The target is the intracellular domain-containing protein of the MgtE magnesium transporter from Paenibacillus, possibly a single domain of it. The binder, a nanobody, sits on a largely helical site near the end of the target chain that mixes hydrophobic and acidic side chains.

Target sequence: MIKLNQYEYKEEYTYYMLQALREGDKEVFRKDFLNLHPTDQTEFFLSLDDNRRLRIYSFLHPTEFSEIFSELNPDMQKKIIVELDRKYAIDMLNELPSDDAADFFGLLTHKEADFFLTRMEKDAFL

Starting nanobody: QVQLVESGGGLVQAGGSLRLSCTASGRTDGIILLAWFRQAPGKERDRVSAISVKKGKTWYHDSVKGRFTISRDNAKNTVYLQMNSLKPEDTAVYYCAALVKETGPPPKLVFYWGQGTQVTVSS

Co-folded model of the target and the binder:
Amino acid sequence: MIKLNQYEYKEEYTYYMLQALREGDKEVFRKDFLNLHPTDQTEFFLSLDDNRRLRIYSFLHPTEFSEIFSELNPDMQKKIIVELDRKYAIDMLNELPSDDAADFFGLLTHKEADFFLTRMEKDAFL
Amino acid sequence: QVQLVESGGGLVQAGGSLRLSCTASGRTDGIILLAWFRQAPGKERDRVSAISVKKGKTWYHDSVKGRFTISRDNAKNTVYLQMNSLKPEDTAVYYCAALVKETGPPPKLVFYWGQGTQVTVSS
Repeated sequence: MIKLNQYEYKEEYTYYMLQALREGDKEVFRKDFLNLHPTDQTEFFLSLDDNRRLRIYSFLHPTEFSEIFSELNPDMQKKIIVELDRKYAIDMLNELPSDDAADFFGLLTHKEADFFLTRMEKDAFL
Repeated sequence: QVQLVESGGGLVQAGGSLRLSCTASGRTDGIILLAWFRQAPGKERDRVSAISVKKGKTWYHDSVKGRFTISRDNAKNTVYLQMNSLKPEDTAVYYCAALVKETGPPPKLVFYWGQGTQVTVSS
């Protein structure tokens, strides 16, 4: 696990991750990105434009993204959750620690919560 | 697998108070958030208040802040809504809800609902 603020080649490390993301090199990106400390993963994610974020969602498993999502502030969580494919969002939310899930859902209106939970509630009973 | 039963609704004059109770039973160990919703005739169901189980963090709709207080009794698996300074616009069916994280591969988040209790605030 690498912490970028203590890493001698920080600029190069970030450059190669951005290059892999730009070029669609999923396995190269995953190797370098998942080796980062979670705080650095979140900081890198927050530095990205819309197009690069969409690519990250296709490169990360819901469990992996849930760790980034948990570190976002509430305003950013509400912004990001509508950017996700619905199934991916549901899978990611299911992987959140209980405290983080409670905090996120505590922010939501009925309509917002219903979008994510009504179908999960139905599936849970079937 | 969680049952929620509300009580405490009724008729009250404007300015009065009511205390709603909701008791959870069944497999309650997975409850992570408890909430009160309300639905007035012809309107959508709306969140009134919520409380997180572990940290006790609370959320309130702006229209009820300062008048309503959500609280829990851990020993009884019961959540309360103390409603003070009631107004005619608070008239609605009030529903208790629980967000449950159910174990299993994979874990799932499920929302359970009570049957509702009528609150009527007269002028």

All structures and effects here are computed, and none has been confirmed by experiment. Numbering runs sequentially along each chain, not by an antibody scheme. Replacements are always in the binder, and the starting design is the first lead.

The first round puts serine in place of Asp29 (CDR1), which has no lasting target contact, and arginine in place of Lys55 (CDR2), which grazes target Asp99. Predicted affinity is essentially unchanged, and the lead stays. Arg55 forms salt bridges with target Asp99 and Asp103, but CDR3 contacts lost at Asn94 and Ala124 may offset them.

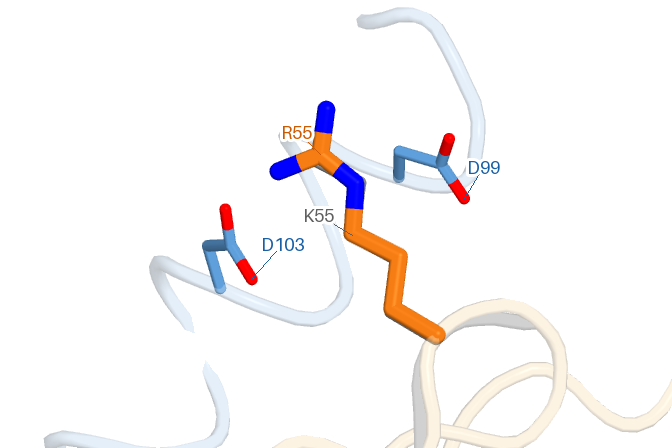
Arginine in place of Lys55 near target Asp99 and Asp103, with the old side chain gray, the new one orange and target residues blue. Each close-up shows one of several predicted models, with close polar atoms joined by dashes; some don't hold up in repeat predictions, and the text doesn't count them.

Next comes valine in place of Ile32 (CDR1), which rests on target Ser98, Ala101 and Ala102, with glycine in place of Leu99 (CDR3), which touches target Phe105. The design ranks far lower and is dropped. No reliable complex is predicted, perhaps because both replacements remove hydrophobic bulk.

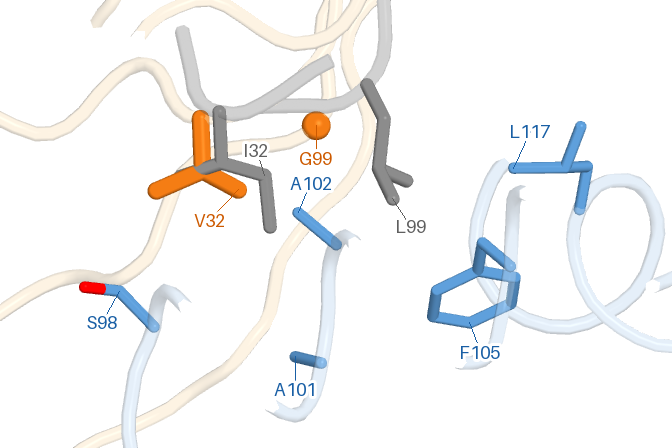
Valine in place of Ile32 and glycine in place of Leu99, with target Ser98, Ala101, Ala102 and Phe105.

The third round tries tryptophan in place of Ile32 and leucine in place of Tyr112 (CDR3), which brushes target Phe125. It underperforms the current lead in silico. Trp32 reaches target Pro97 but leaves Ala102, Leu112 makes no lasting contact, and nearby polar contacts rearrange. The large ring may fit this helix surface poorly.

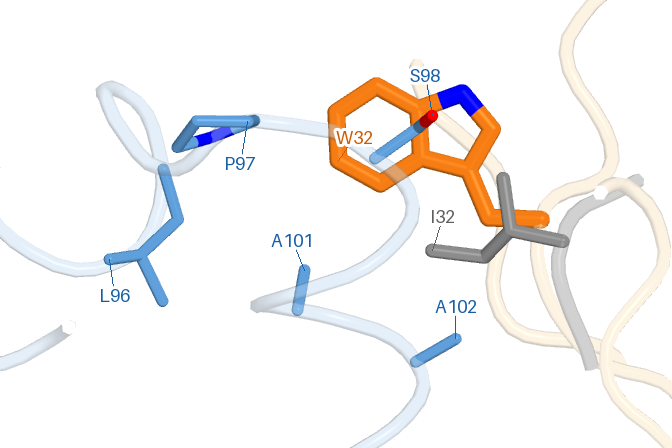
Tryptophan in place of Ile32, with target Pro97, Ser98, Ala101 and Ala102.

Round four has phenylalanine in place of Leu33 (CDR1), which lies against target Phe105 and Gly106, and methionine in place of Leu109 (CDR3). Leu109 contacts target Leu93, Asn94, Ala101 and Met120, and its backbone hydrogen-bonds to Asn94. A large predicted loss follows, with no dependable pose. Both new residues are hydrophobic, so shape may be the problem.

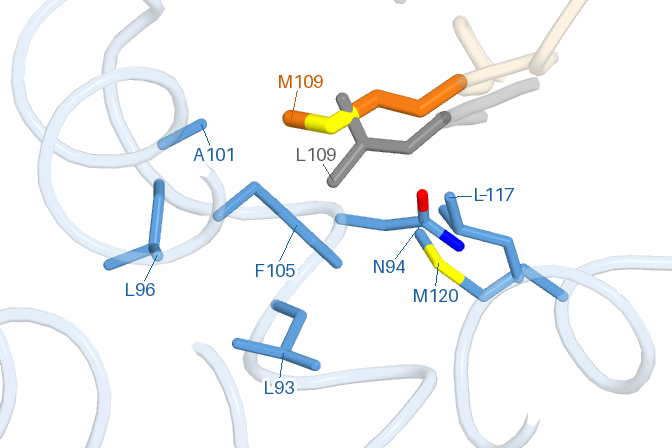
Methionine in place of Leu109, with target Leu93, Asn94, Ala101 and Met120.

Methionine in place of Leu109 returns with tyrosine in place of Lys101 (CDR3), which hydrogen-bonds to the backbone of target Leu96. Predicted affinity decreases sharply, and the binder cannot be placed with confidence. The shared methionine is suspect, though it is never tested alone.

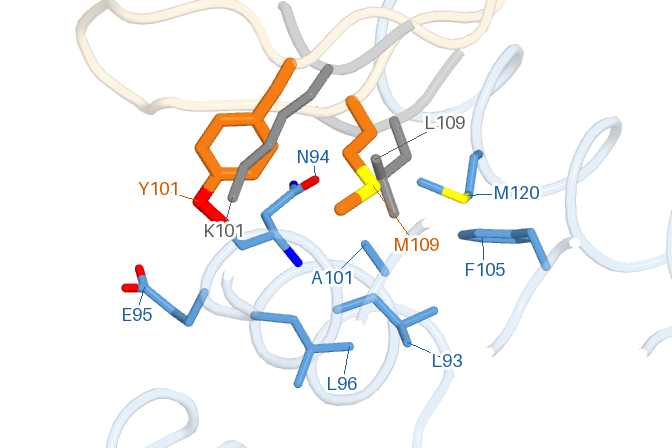
Methionine in place of Leu109 and tyrosine in place of Lys101, with target Leu93, Asn94, Leu96 and Met120.

Round six puts isoleucine in place of both Leu99 and Leu109, the CDR3 leucines facing target Phe105 and the patch around Leu93. The variant ranks lower. Ile99 retains Phe105. Ile109 keeps the backbone bond and Met120 and gains Phe105, but no longer nestles against Leu93, Asn94 or Ala101, suggesting that the branch position matters.

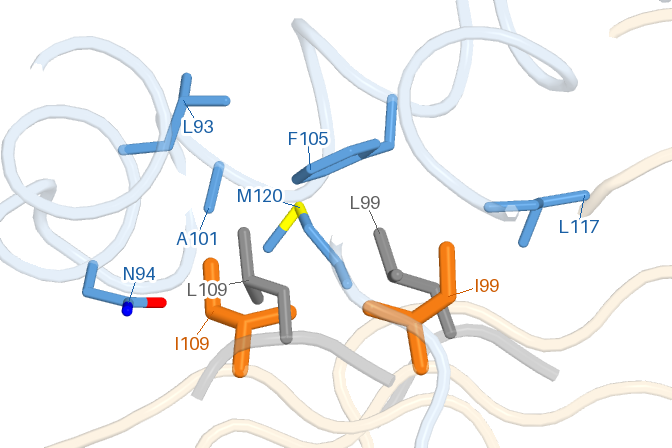
Isoleucine in place of Leu99 and Leu109, with target Leu93, Ala101, Phe105 and Met120.

Glutamate in place of Leu33 is then paired with glutamine in place of Glu102 (CDR3), which has no stable target contact. The result is a large predicted loss, and the pose is uncertain. A carboxylate would plausibly be ill suited to covering target Phe105, especially near acidic Asp103.

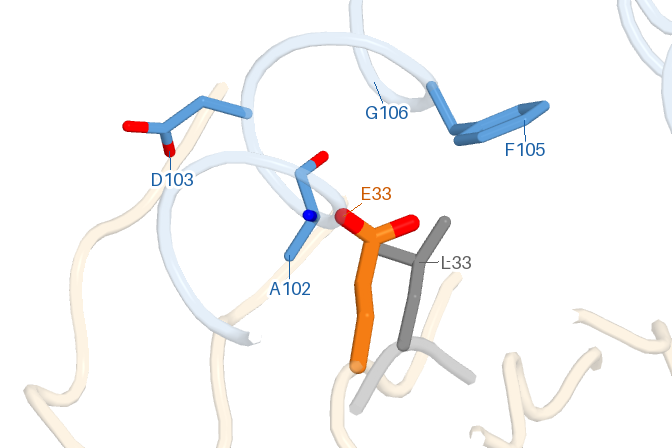
Glutamate in place of Leu33, with target Asp103, Phe105 and Gly106.

Round eight alters both CDR1 contacts along the target helix from Ser98 to Gly106, with phenylalanine in place of Ile32 and glutamine in place of Leu33. It ranks far below the current lead and yields no trustworthy complex. Added bulk, added polarity or both could disturb the fit.

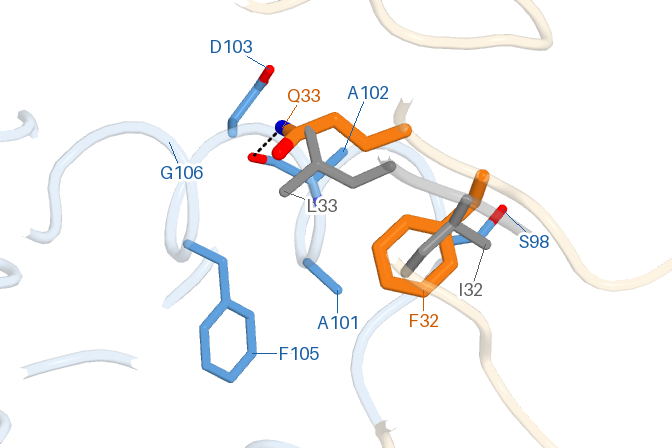
Phenylalanine in place of Ile32 and glutamine in place of Leu33, with target Ala101, Ala102, Phe105 and Gly106.

Round nine combines threonine in place of Ser52 (CDR2), which skims target Ala102, with glutamate in place of Phe111 (CDR3), which leans on target Leu117. Predicted affinity decreases steeply, and no reliable pose emerges. The glutamate is the likelier cause, since it trades an aromatic ring for a charge beside a leucine.

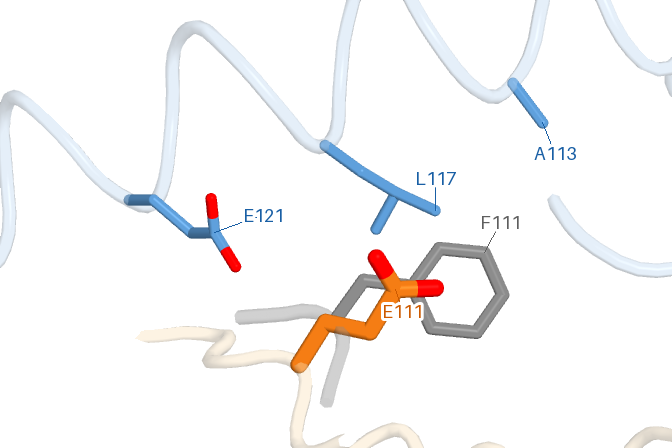
Glutamate in place of Phe111, with target Ala113, Leu117 and Glu121.

The tenth round tests glutamine in place of Trp59 (CDR2), which covers target Asp103, Gly106 and Leu107, and isoleucine in place of Lys108 (CDR3), which grazes target Asn94 and Asp123. The pair underperforms in silico. Ile108 picks up target Met120, but Gln59 retains only Gly106, and contacts shift elsewhere. Losing the broad indole surface probably outweighs the addition.

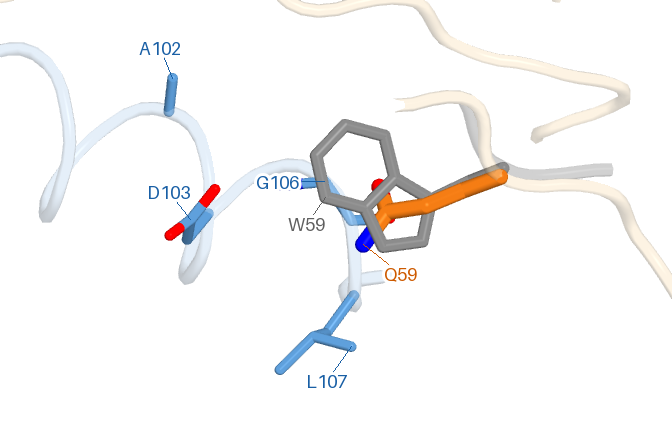
Glutamine in place of Trp59, with target Asp103, Gly106 and Leu107.

Serine in place of Lys55, at the fringe of target Asp99, accompanies arginine in place of Leu109, at the Leu93 patch. The design ranks much lower and has no credible predicted complex. A long, charged side chain is probably hard to accommodate on that mostly nonpolar surface.

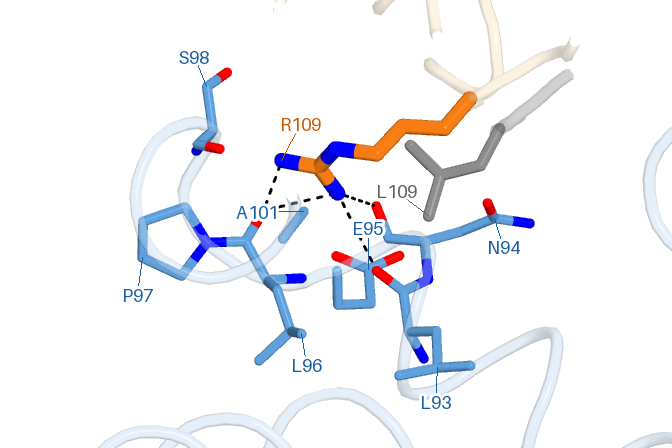
Arginine in place of Leu109, with target Leu93, Asn94, Leu96 and Ala101.

Round twelve uses histidine in place of Lys54 (CDR2), which forms a salt bridge with target Asp99, and glutamine in place of Leu109. This gives a predicted loss, so the starting design remains the lead. His54 touches Asp99 without the salt bridge. Gln109 hydrogen-bonds to the backbone of target Leu93 but gives up Ala101 and Met120, while binder Ile32 loses both its alanine contacts. The new bond apparently cannot make up for these losses.

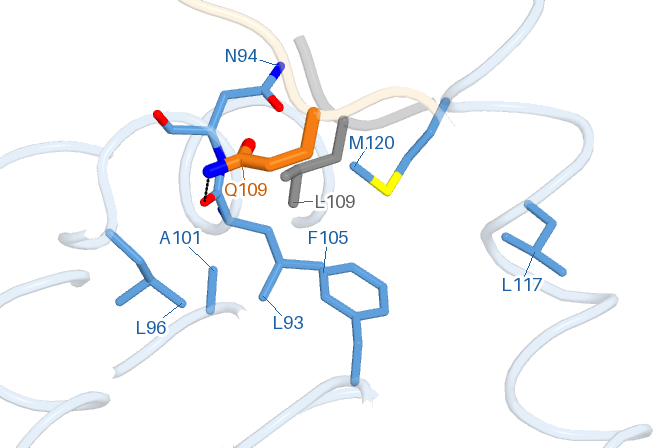
Glutamine in place of Leu109, with target Leu93, Asn94, Ala101 and Met120.

Round thirteen uses arginine in place of Lys54, the partner of target Asp99, and phenylalanine in place of Val110 (CDR3), which touches target Ala124. Predicted affinity increases, and both are carried forward in the new lead. Arg54 preserves the salt bridge, and Phe110 spans target Asp123 and Ala124. The wider coverage may help, but neither replacement is isolated.

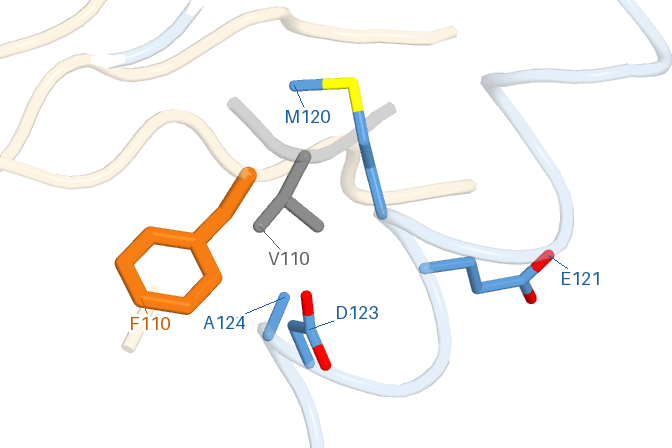
Phenylalanine in place of Val110, with target Asp123 and Ala124.

On this background, valine in place of Ser52, next to target Ala102, joins serine in place of Lys101, which bonds to the target Leu96 backbone and now also touches Ser98. The variant ranks far lower and is discarded, with no confidently modelled complex. Serine is probably too short to reach that backbone, and valine removes a hydroxyl at position 52.

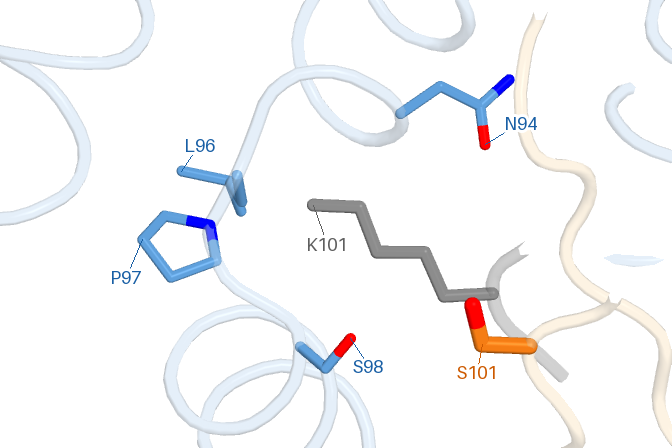
Serine in place of Lys101, with target Leu96, Pro97 and Ser98.

Round fifteen brings asparagine in place of Leu34 (CDR1), which has no lasting target contact, and threonine in place of Ser52, near target Ala102. It outperforms the current lead in silico, and both are kept. Thr52 settles against Ala102, plausibly through its added methyl group, and binder Phe111 gains a backbone hydrogen bond with target Met120, although Phe110 leaves Ala124. Asn34 stays off the target, so contacts do not explain any part it plays. This result also supports blaming the glutamate in round nine.

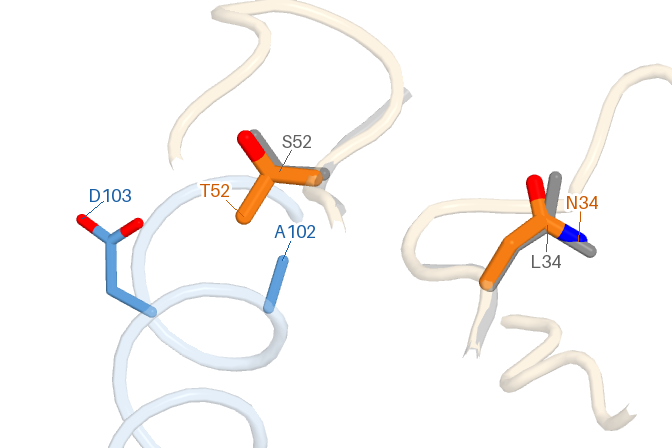
Threonine in place of Ser52 and asparagine in place of Leu34, with target Ala102 and Asp103.

The best design overall carries Asn34, Thr52, Arg54 and Phe110. It ranks far higher than the start, and its predicted interface is of moderate confidence.

Final nanobody: QVQLVESGGGLVQAGGSLRLSCTASGRTDGIILNAWFRQAPGKERDRVSAITVRKGKTWYHDSVKGRFTISRDNAKNTVYLQMNSLKPEDTAVYYCAALVKETGPPPKLFFYWGQGTQVTVSS

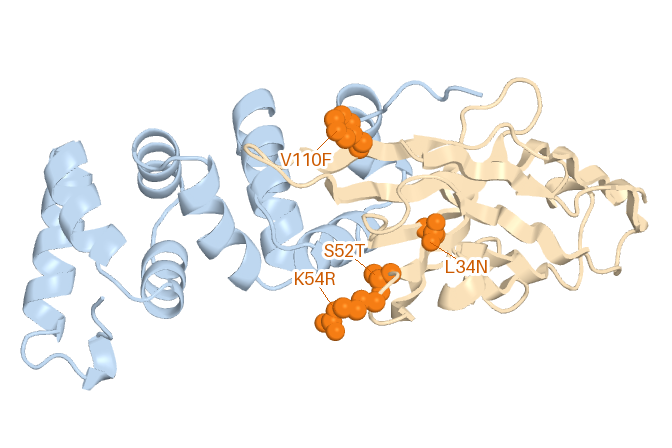
The final complex, with the target pale blue, the binder pale orange and side chains that differ from the start as orange spheres.

Because the replacements came in pairs, individual preferences are inferred. The predictions favor a closely fitted hydrophobic core: binder Ile32 against target Ala101 and Ala102, Leu33 and Leu99 on Phe105, Trp59 over Gly106 and Leu107, Leu109 between Leu93 and Met120, and Phe111 on Leu117. Around it, they favor lysine or arginine at binder position 54 for target Asp99, threonine at 52 beside Ala102, and possibly an aromatic residue at 110. Binder Lys101 and framework Arg47 supply hydrogen bonds to the target backbone. The predictions disfavor charged or polar residues in the core and changes to its shape, as every design altering Ile32, Leu33 or Leu109 ranks lower, even when the new side chain is hydrophobic.